# Reworking a minibinder against the DNA ADP-ribosyl glycohydrolase macro domain

The target is the macro domain of DNA ADP-ribosyl glycohydrolase from Mycobacterium bovis.

Target sequence: MITYGSGDLLRADTEALVNTVNCVGVMGKGIALQFKRRYPEMFTAYEKACKRGEVTIGKMFVVDTGQLDGPKHIINFPTKKHWRAPSKLAYIDAGLIDLIRVIRELNIASVAVPPLGVGNGGLDWEDVEQRLVSAFQQLPDVDAVIYPPSGGSRA

Starting minibinder: QFEFLEKLSEEELEAAFERGQERMIDASDEEVEAFLAIAEEMARVLVKKGLKGSRFGKSLNRMIGYSEEYLQEKKEEAQ

Computed backbone of the complex, before any changes:
């Protein structure tokens, strides 16, 4: 079921949280910096994976939190090649295919999703929202909580 | 002029690169271009040391490639 959230995605009561990342190992601004501060061990794993060339457009980088309470998975979704580079809708399209695969493979029942590639990535929310809705319609038994950009809520 | 880089170990080069990369988060495009020139010289030093294929050497060349791609796209958009 698709619903819309507001406020802080990192406080969502879902099994998985989606983070936006680049491929070079920097979480320097926006929601990515909040993820680095909240999940420093996840950031360490992400940074090492980037240094090995393992974080690429179109492929999720998933880290287990090891928590008894709260989210079980952080799904790092590459939306940019470099933190200064723009996002592209093609990156979102490729990544969504793999996100759906990961959700199915891990039997994830609920997921919080940010406005992928909007804001610092430069994509229009209308284009990204359409793609998110279309993707999660393929997963009718998954509770997908979509967080719009900050216009009246946080970006 | 970056002759001192040849005196640094791979670990020292990587540490210097990581410090510089962190400073680039909020840097101007001109500052990023200057840092890229330093990164390219580090890559040449790694080749000279036989370390092009090392983990850091590969990581550095990937980052240089992504940075060059971004700067080229920005120039094309300005035209």
């Amino acid at each position: 079921m698709i619903t819309y959230g507001s406020g802080d995605l990192l406080r969502a009561d879902t099994e998985a949280l989606v983070n936006t990342v680049n491929c070079v190992g920097v979480m320097g601004k926006g929601i990515a910096l909040q993820f680095k501060r909240r999940y420093p061990e996840m950031f360490t794993a992400y940074e090492k994976a980037c240094k090995r060339g393992e974080v690429t457009i179109g492929k999720m980088f998933v880290v287990d939190t090891g928590q008894l309470d709260g989210p079980k998975h952080i799904i790092n979704f590459p939306t940019k090649k470099h933190w200064r580079a723009p996002s592209k809708l093609a990156y979102i399209d490729a990544g969504l295919i793999d996100l759906i695969r990961v959700i199915r493979e891990l039997n994830i029942a609920s997921v919080a999703v940010p406005p992928l590639g909007v804001g610092n990535g430069g994509l229009d929310w209308e284009d990204v929202e359409q793609r998110l809705v279309s993707a999660f319609q393929q997963l009718p038994d998954v509770d997908a909580v979509i967080y719009p950009p900050s216009g009246g809520s946080r970006a | 002029q970056f002759e001192f880089l040849e005196k640094l170990s791979e670990e020292e080069l990587e540490a210097a690169f990581e410090r510089g990369q962190e400073r680039m988060i909020d840097a101007s495009d001109e500052e990023v271009e200057a840092f890229l020139a330093i990164a390219e010289e580090m890559a040449r030093v790694l080749v000279k040391k036989g370390l092009k294929g090392s983990r850091f050497g590969k990581s550095l060349n990937r980052m240089i490639g992504y940075s060059e791609e971004y700067l080229q796209e920005k120039k094309e958009e300005a035209q």

Every effect reported here rests on how a structure prediction model scores the interface; the structures are computed too, and nothing has been measured.

## Helix 4 against C23, V24 and K81

The first variant is E14I + Y66H, built on the starting design. It is predicted to bind more weakly, so the start remains the running best. In the start, binder Y66 on helix 4 lies against target C23, V24 and K81, while E14 on helix 2 only grazes K51. The model doesn't settle on a reliable placement for the variant, so its new contacts can't be read. Histidine is smaller and more polar than tyrosine, which may suit this patch less well.

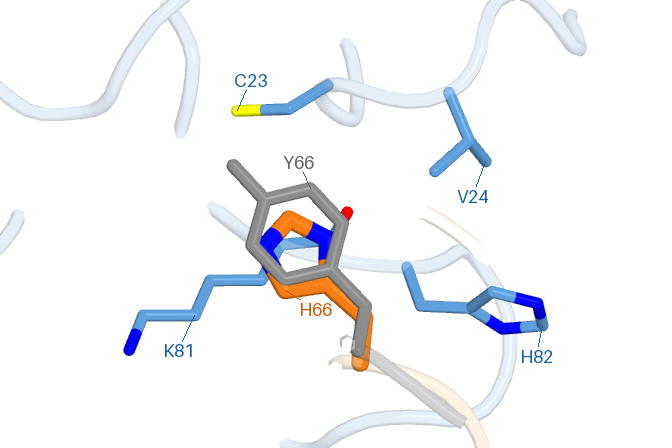
Y66H, with the old side chain in gray, the new one in orange and target residues C23, V24, K81 and H82 in blue. Throughout, dashed lines are the polar contacts of just the one model drawn; the text counts only contacts that most of the models share.

E18W + Y66D comes next, again on the start. Predicted affinity is lower, and nothing is carried forward. Binder E18, on helix 2, forms a salt bridge with target K51, which tryptophan cannot do. Aspartate at 66 gives up the aromatic ring beside C23 and V24, a probable cost. The variant's pose is uncertain, and the two mutations can't be separated.

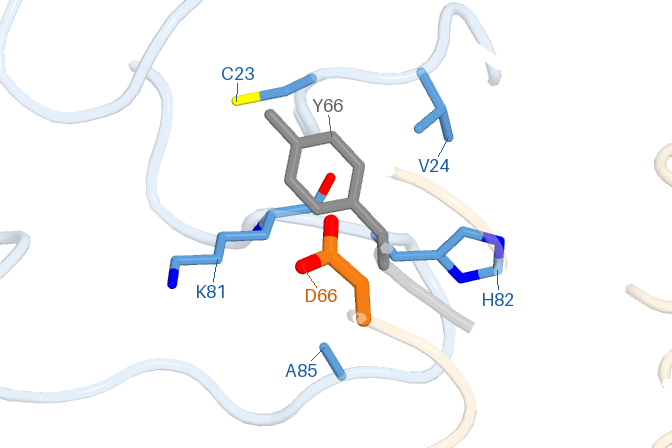
Y66D beside target residues C23, V24, K81, H82 and A85.

## The lysines: K29, K81 and K88

D26W + E69Q underperforms the start in silico. Both positions hold acids paired with target lysines: D26, in the loop after helix 2, with K29, and E69, on helix 4, with K81. Both replacements are uncharged, so the likely loss is of charge pairing. The model offers no dependable pose to show what W26 or Q69 does instead.

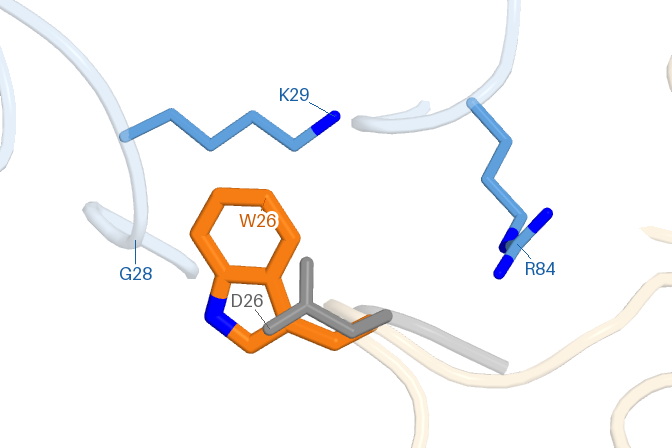
D26W near target residues G28, K29 and R84.

With V32S + Y66Q + E69D, the model again predicts weaker binding than the start. V32 sits on helix 3 against target R84, and serine offers it less nonpolar surface. Q66 lacks tyrosine's ring, while D69 keeps the charge facing K81 on a shorter side chain. The prediction gives no trustworthy contacts for the variant, and no single mutation can be blamed.

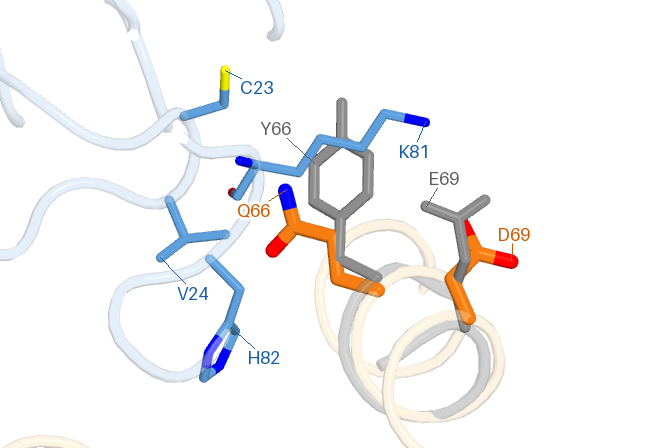
Y66Q and E69D, laid onto the earlier design's pose, with target residues C23, V24, K81 and H82.

I25V + Y70E + E73L is also less likely to bind than the start, by the model. I25, on helix 2, touches target V26 and K29; Y70, on helix 4, covers R84, A85 and P86; E73, further along that helix, pairs with K88. Trading Y70 for glutamate removes an aromatic surface from A85 and P86, which may be part of the problem, but the placement is unclear and three mutations changed at once.

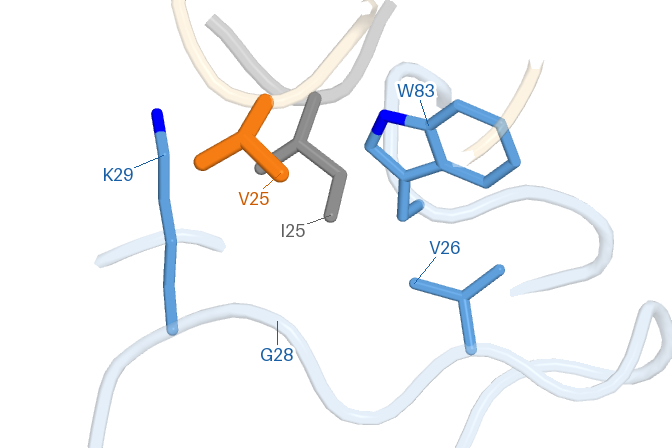
I25V, laid onto the earlier design's pose, with target residues V26, G28, K29 and W83.

E14D + D26Y is predicted to impair binding relative to the start, which stays the running best. E14D is a mild change, keeping the acid at a site that hardly meets K51. D26Y takes away the negative charge paired with K29, and that is the more probable cause, though the model can't place this variant confidently either.

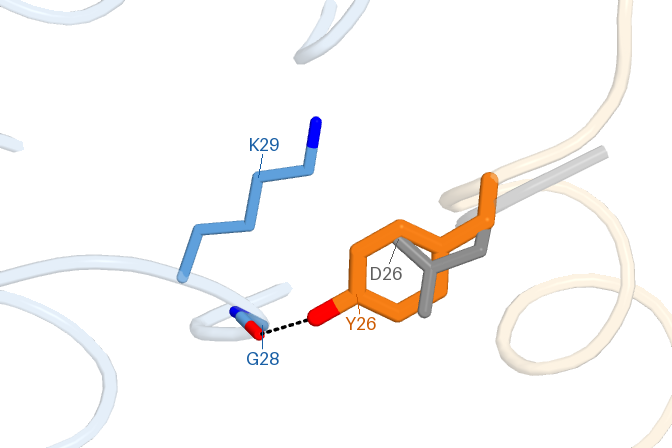
D26Y near target residues G28 and K29.

## Helix 3 at H82 and R84, helix 4 at K51 and R52

V32F + R55L is predicted to bind much more tightly than the start, and both mutations carry forward into a new running best. V32 touched only target R84; F32 covers H82 as well. On helix 4, R55 hardly met K51, whereas L55 lies against K51 and R52. Binder R62 also gains a hydrogen bond to the backbone of C50, beside the one it had to K51. The common thread may be extra nonpolar surface on the target, but the two mutations aren't tested apart.

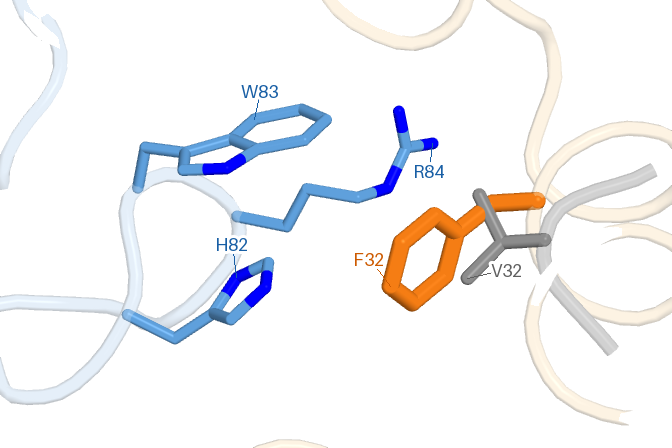
V32F with target residues H82, W83 and R84.

Q21M + E30P + Y66H, on that new best, is predicted to bind far more weakly. M21 keeps W83 but loses V26, and H66 still touches V24 and K81 and adds H82. Elsewhere, R62 loses its hydrogen bond to C50's backbone and Y70 its contact with P86. E30 has no steady target contact, yet proline tends to disrupt helices, so E30P may do its harm through helix 3 itself. That remains a guess, as the three came together.

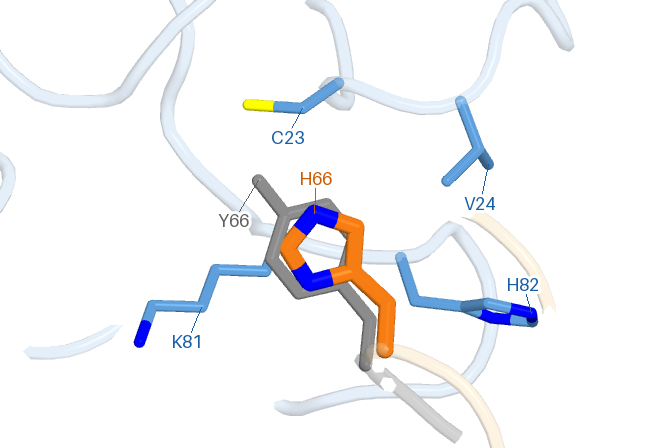
Y66H beside target residues C23, V24, K81 and H82.

D29Q + R62E + Y70E drops predicted affinity sharply below the running best, which still carries only F32 and L55. D29, on helix 3, forms a salt bridge with target R84, and neutral glutamine can't replace that charge, a likely contributor. R62's side chain bonds to the backbone of C50 and K51, and Y70 covers R84, A85 and P86. All three sites are altered, and the model finds no reliable pose.

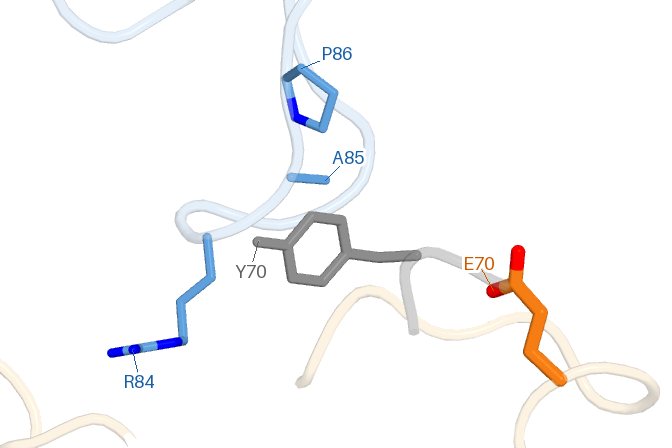
Y70E, laid onto the earlier design's pose, with target residues R84, A85 and P86.

E18A + F32Y + Y70W comes out about level with the running best in predicted affinity, so it isn't adopted. A18 loses the salt bridge with K51, though E18 also sits near the like-charged target E47, which may soften the loss. Y32 keeps H82 and R84, adds contact with W83 and hydrogen-bonds to H82. W70 holds R84 and A85 but gives up P86. Gains and losses may cancel here; the contacts don't prove it.

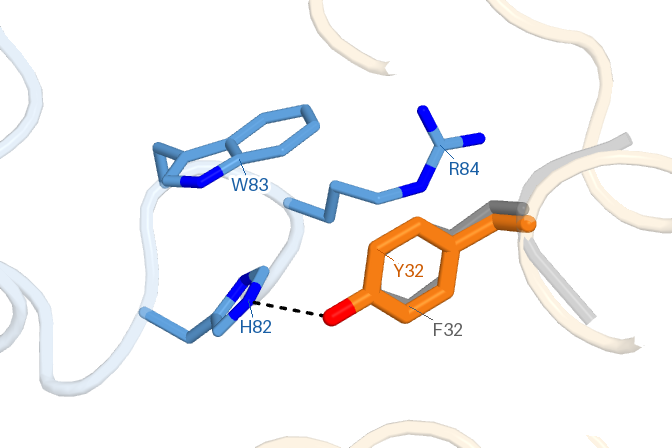
F32Y with target residues H82, W83 and R84.

A27K + L55S is less likely to bind than the running best, by the model. A27, in the loop between helices 2 and 3, hydrogen-bonds to target R84 through its backbone, and K27 keeps that bond. The visible change is at 55, where leucine's contact with K51 and R52 shrinks to a graze on K51. Serine is small and polar, so lost nonpolar contact is the natural inference, though K27 isn't cleared.

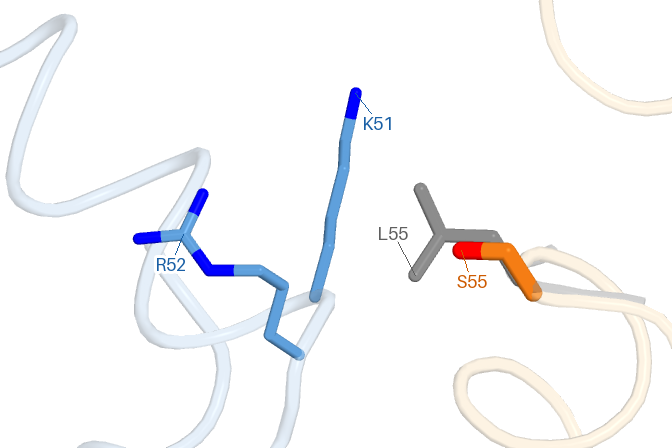
L55S with target residues K51 and R52.

## Helix 4 across V24, C50 and H82

S59Y + M63Y + S67A outperforms the running best in silico, and all three mutations carry forward alongside F32 and L55. S59 touched only target K51; Y59 reaches V24, C50 and K51 and hydrogen-bonds to V24's backbone. Y63 keeps M63's contacts with V24 and H82 and adds a hydrogen bond to H82. A67 merely grazes H82, as S67 did. Q21 gains a hydrogen bond to W83, while I25 loses V26, L55 loses K51 and R62 loses G53. Tyrosine's mix of ring and hydroxyl probably suits this mixed surface, but credit belongs to the group.

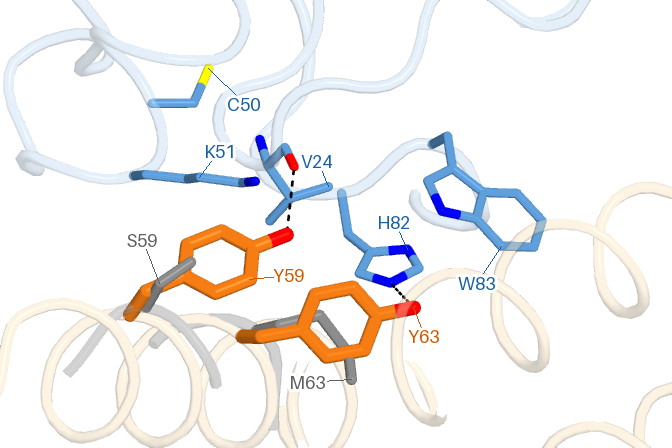
M63Y and S59Y with target residues V24, C50, K51, H82 and W83.

M24V + R62T + Y70Q, on this new best, is predicted to impair binding. M24, on helix 2, touches W83 and hydrogen-bonds to R84 through its backbone; V24 keeps only the W83 contact. T62 loses both bonds to the backbone of C50 and K51, perhaps because threonine is too short to reach. Q70 bonds to R84's backbone but no longer covers P86. Which loss matters most is open.

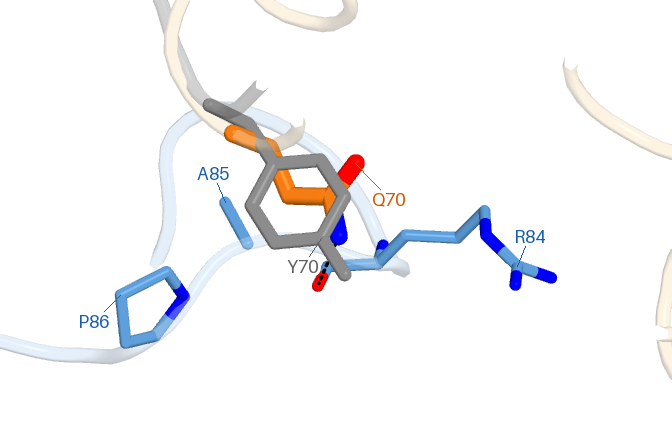
Y70Q with target residues R84, A85 and P86.

## Back to F32, L55 and Y63

F32W + R62P is much less likely to bind than the running best, by the model. W32 still covers H82 and R84 but not W83, so a bigger ring brings no wider contact here. P62 has no steady target contact, and proline in the middle of helix 4 probably disturbs the helix. The pairing leaves tryptophan's own effect unknown.

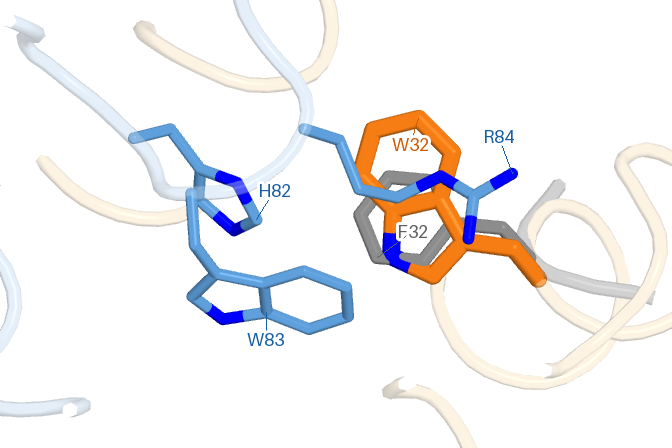
F32W with target residues H82, W83 and R84.

L55R + Y63M + A67S takes three positions back to their original residues, and is predicted to bind far more weakly than the running best. R55 sits against K51, where two positive charges should repel. M63 keeps V24 and H82 but loses the hydrogen bond to H82, while S67 gains one. I25 regains V26, but Q21 loses its bond to W83, and M24 and F32 no longer touch that residue.

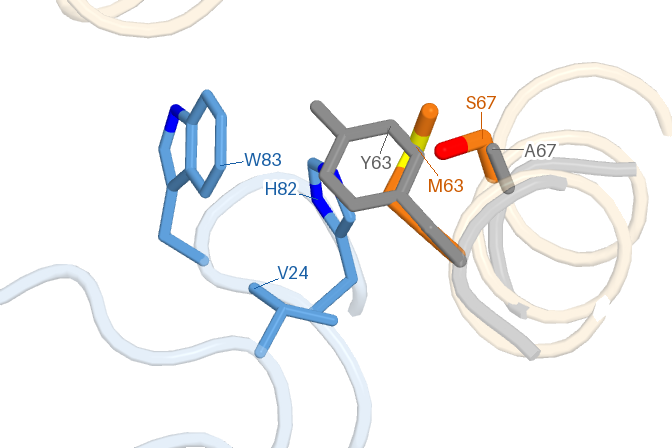
Y63M and A67S with target residues V24, H82 and W83.

## The loop at R84 and the end of helix 4

A27L + Y70E + E73D underperforms the running best by a wide margin in silico. A27 contributes a backbone hydrogen bond to R84, Y70 covers R84, A85 and P86, and E73 pairs with K88. D73 keeps its charge on a shorter arm, whereas E70 loses the ring, which is the likelier source of trouble. No confident placement backs this up.

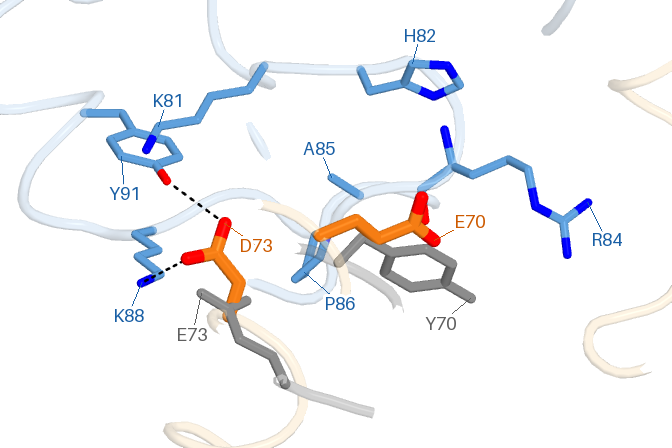
Y70E and E73D with target residues K81, H82, R84, A85, P86, K88 and Y91.

Q21M + D26T is predicted to bind more weakly than the running best. M21 stays on V26 but loses both its contact and its hydrogen bond with W83, and T26 has no steady target contact where D26 paired with K29. Losing that charge is a plausible cause. I25 picks up V26, while F32 loses W83 and Y70 loses P86.

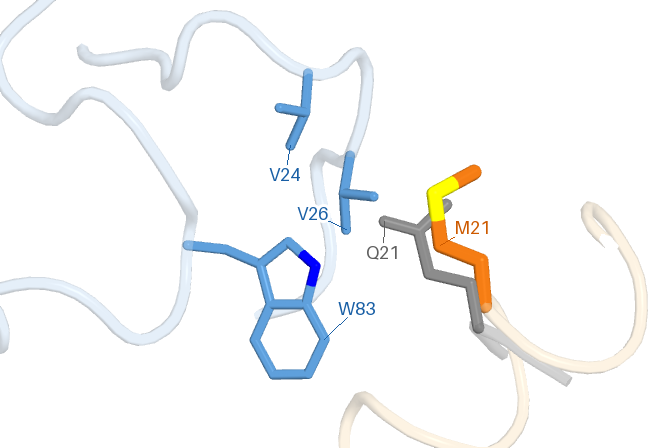
Q21M with target residues V24, V26 and W83.

## The complex as a whole

The overall best is therefore the start plus V32F + R55L + S59Y + M63Y + S67A. It is predicted to bind much more tightly than the start, with a confidently modelled interface.

Final design: QFEFLEKLSEEELEAAFERGQERMIDASDEEFEAFLAIAEEMARVLVKKGLKGSLFGKYLNRYIGYAEEYLQEKKEEAQ

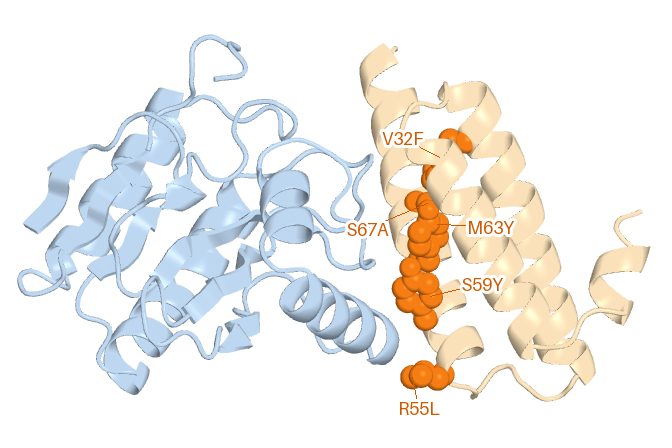
The whole final complex, target in pale blue and binder in pale orange, with side chains that differ from the start as orange spheres.

## What this target wants from a binder

The predictions favor an aromatic face on helices 3 and 4, ringed by acids. Position 32 does best with phenylalanine against H82, W83 and R84; tyrosine looks comparable, serine and tryptophan appear only in weaker combinations. Tyrosines at 59 and 63 suit V24, C50, K51 and H82, and Y66 belongs over V24 and K81, since histidine, aspartate and glutamine all appear in weaker variants. Y70 should stay aromatic over R84, A85 and P86: every variant with glutamate or glutamine there falls behind, while one with tryptophan holds level.

Position 55, near K51 and R52, favors leucine over serine or arginine. Acids are worth keeping at 26 for K29, 29 for R84, 69 for K81 and 73 for K88; E18 seems more dispensable, as a variant with alanine there holds level. R62 and Q21 are best left as polar side chains that bond to the target.

What to avoid is added positive charge near K51 and R52, lost negative charge opposite the lysines and R84, and proline within the helices. Most of these mutations were tested in company, so each lesson is a lean in the predictions, not an isolated effect.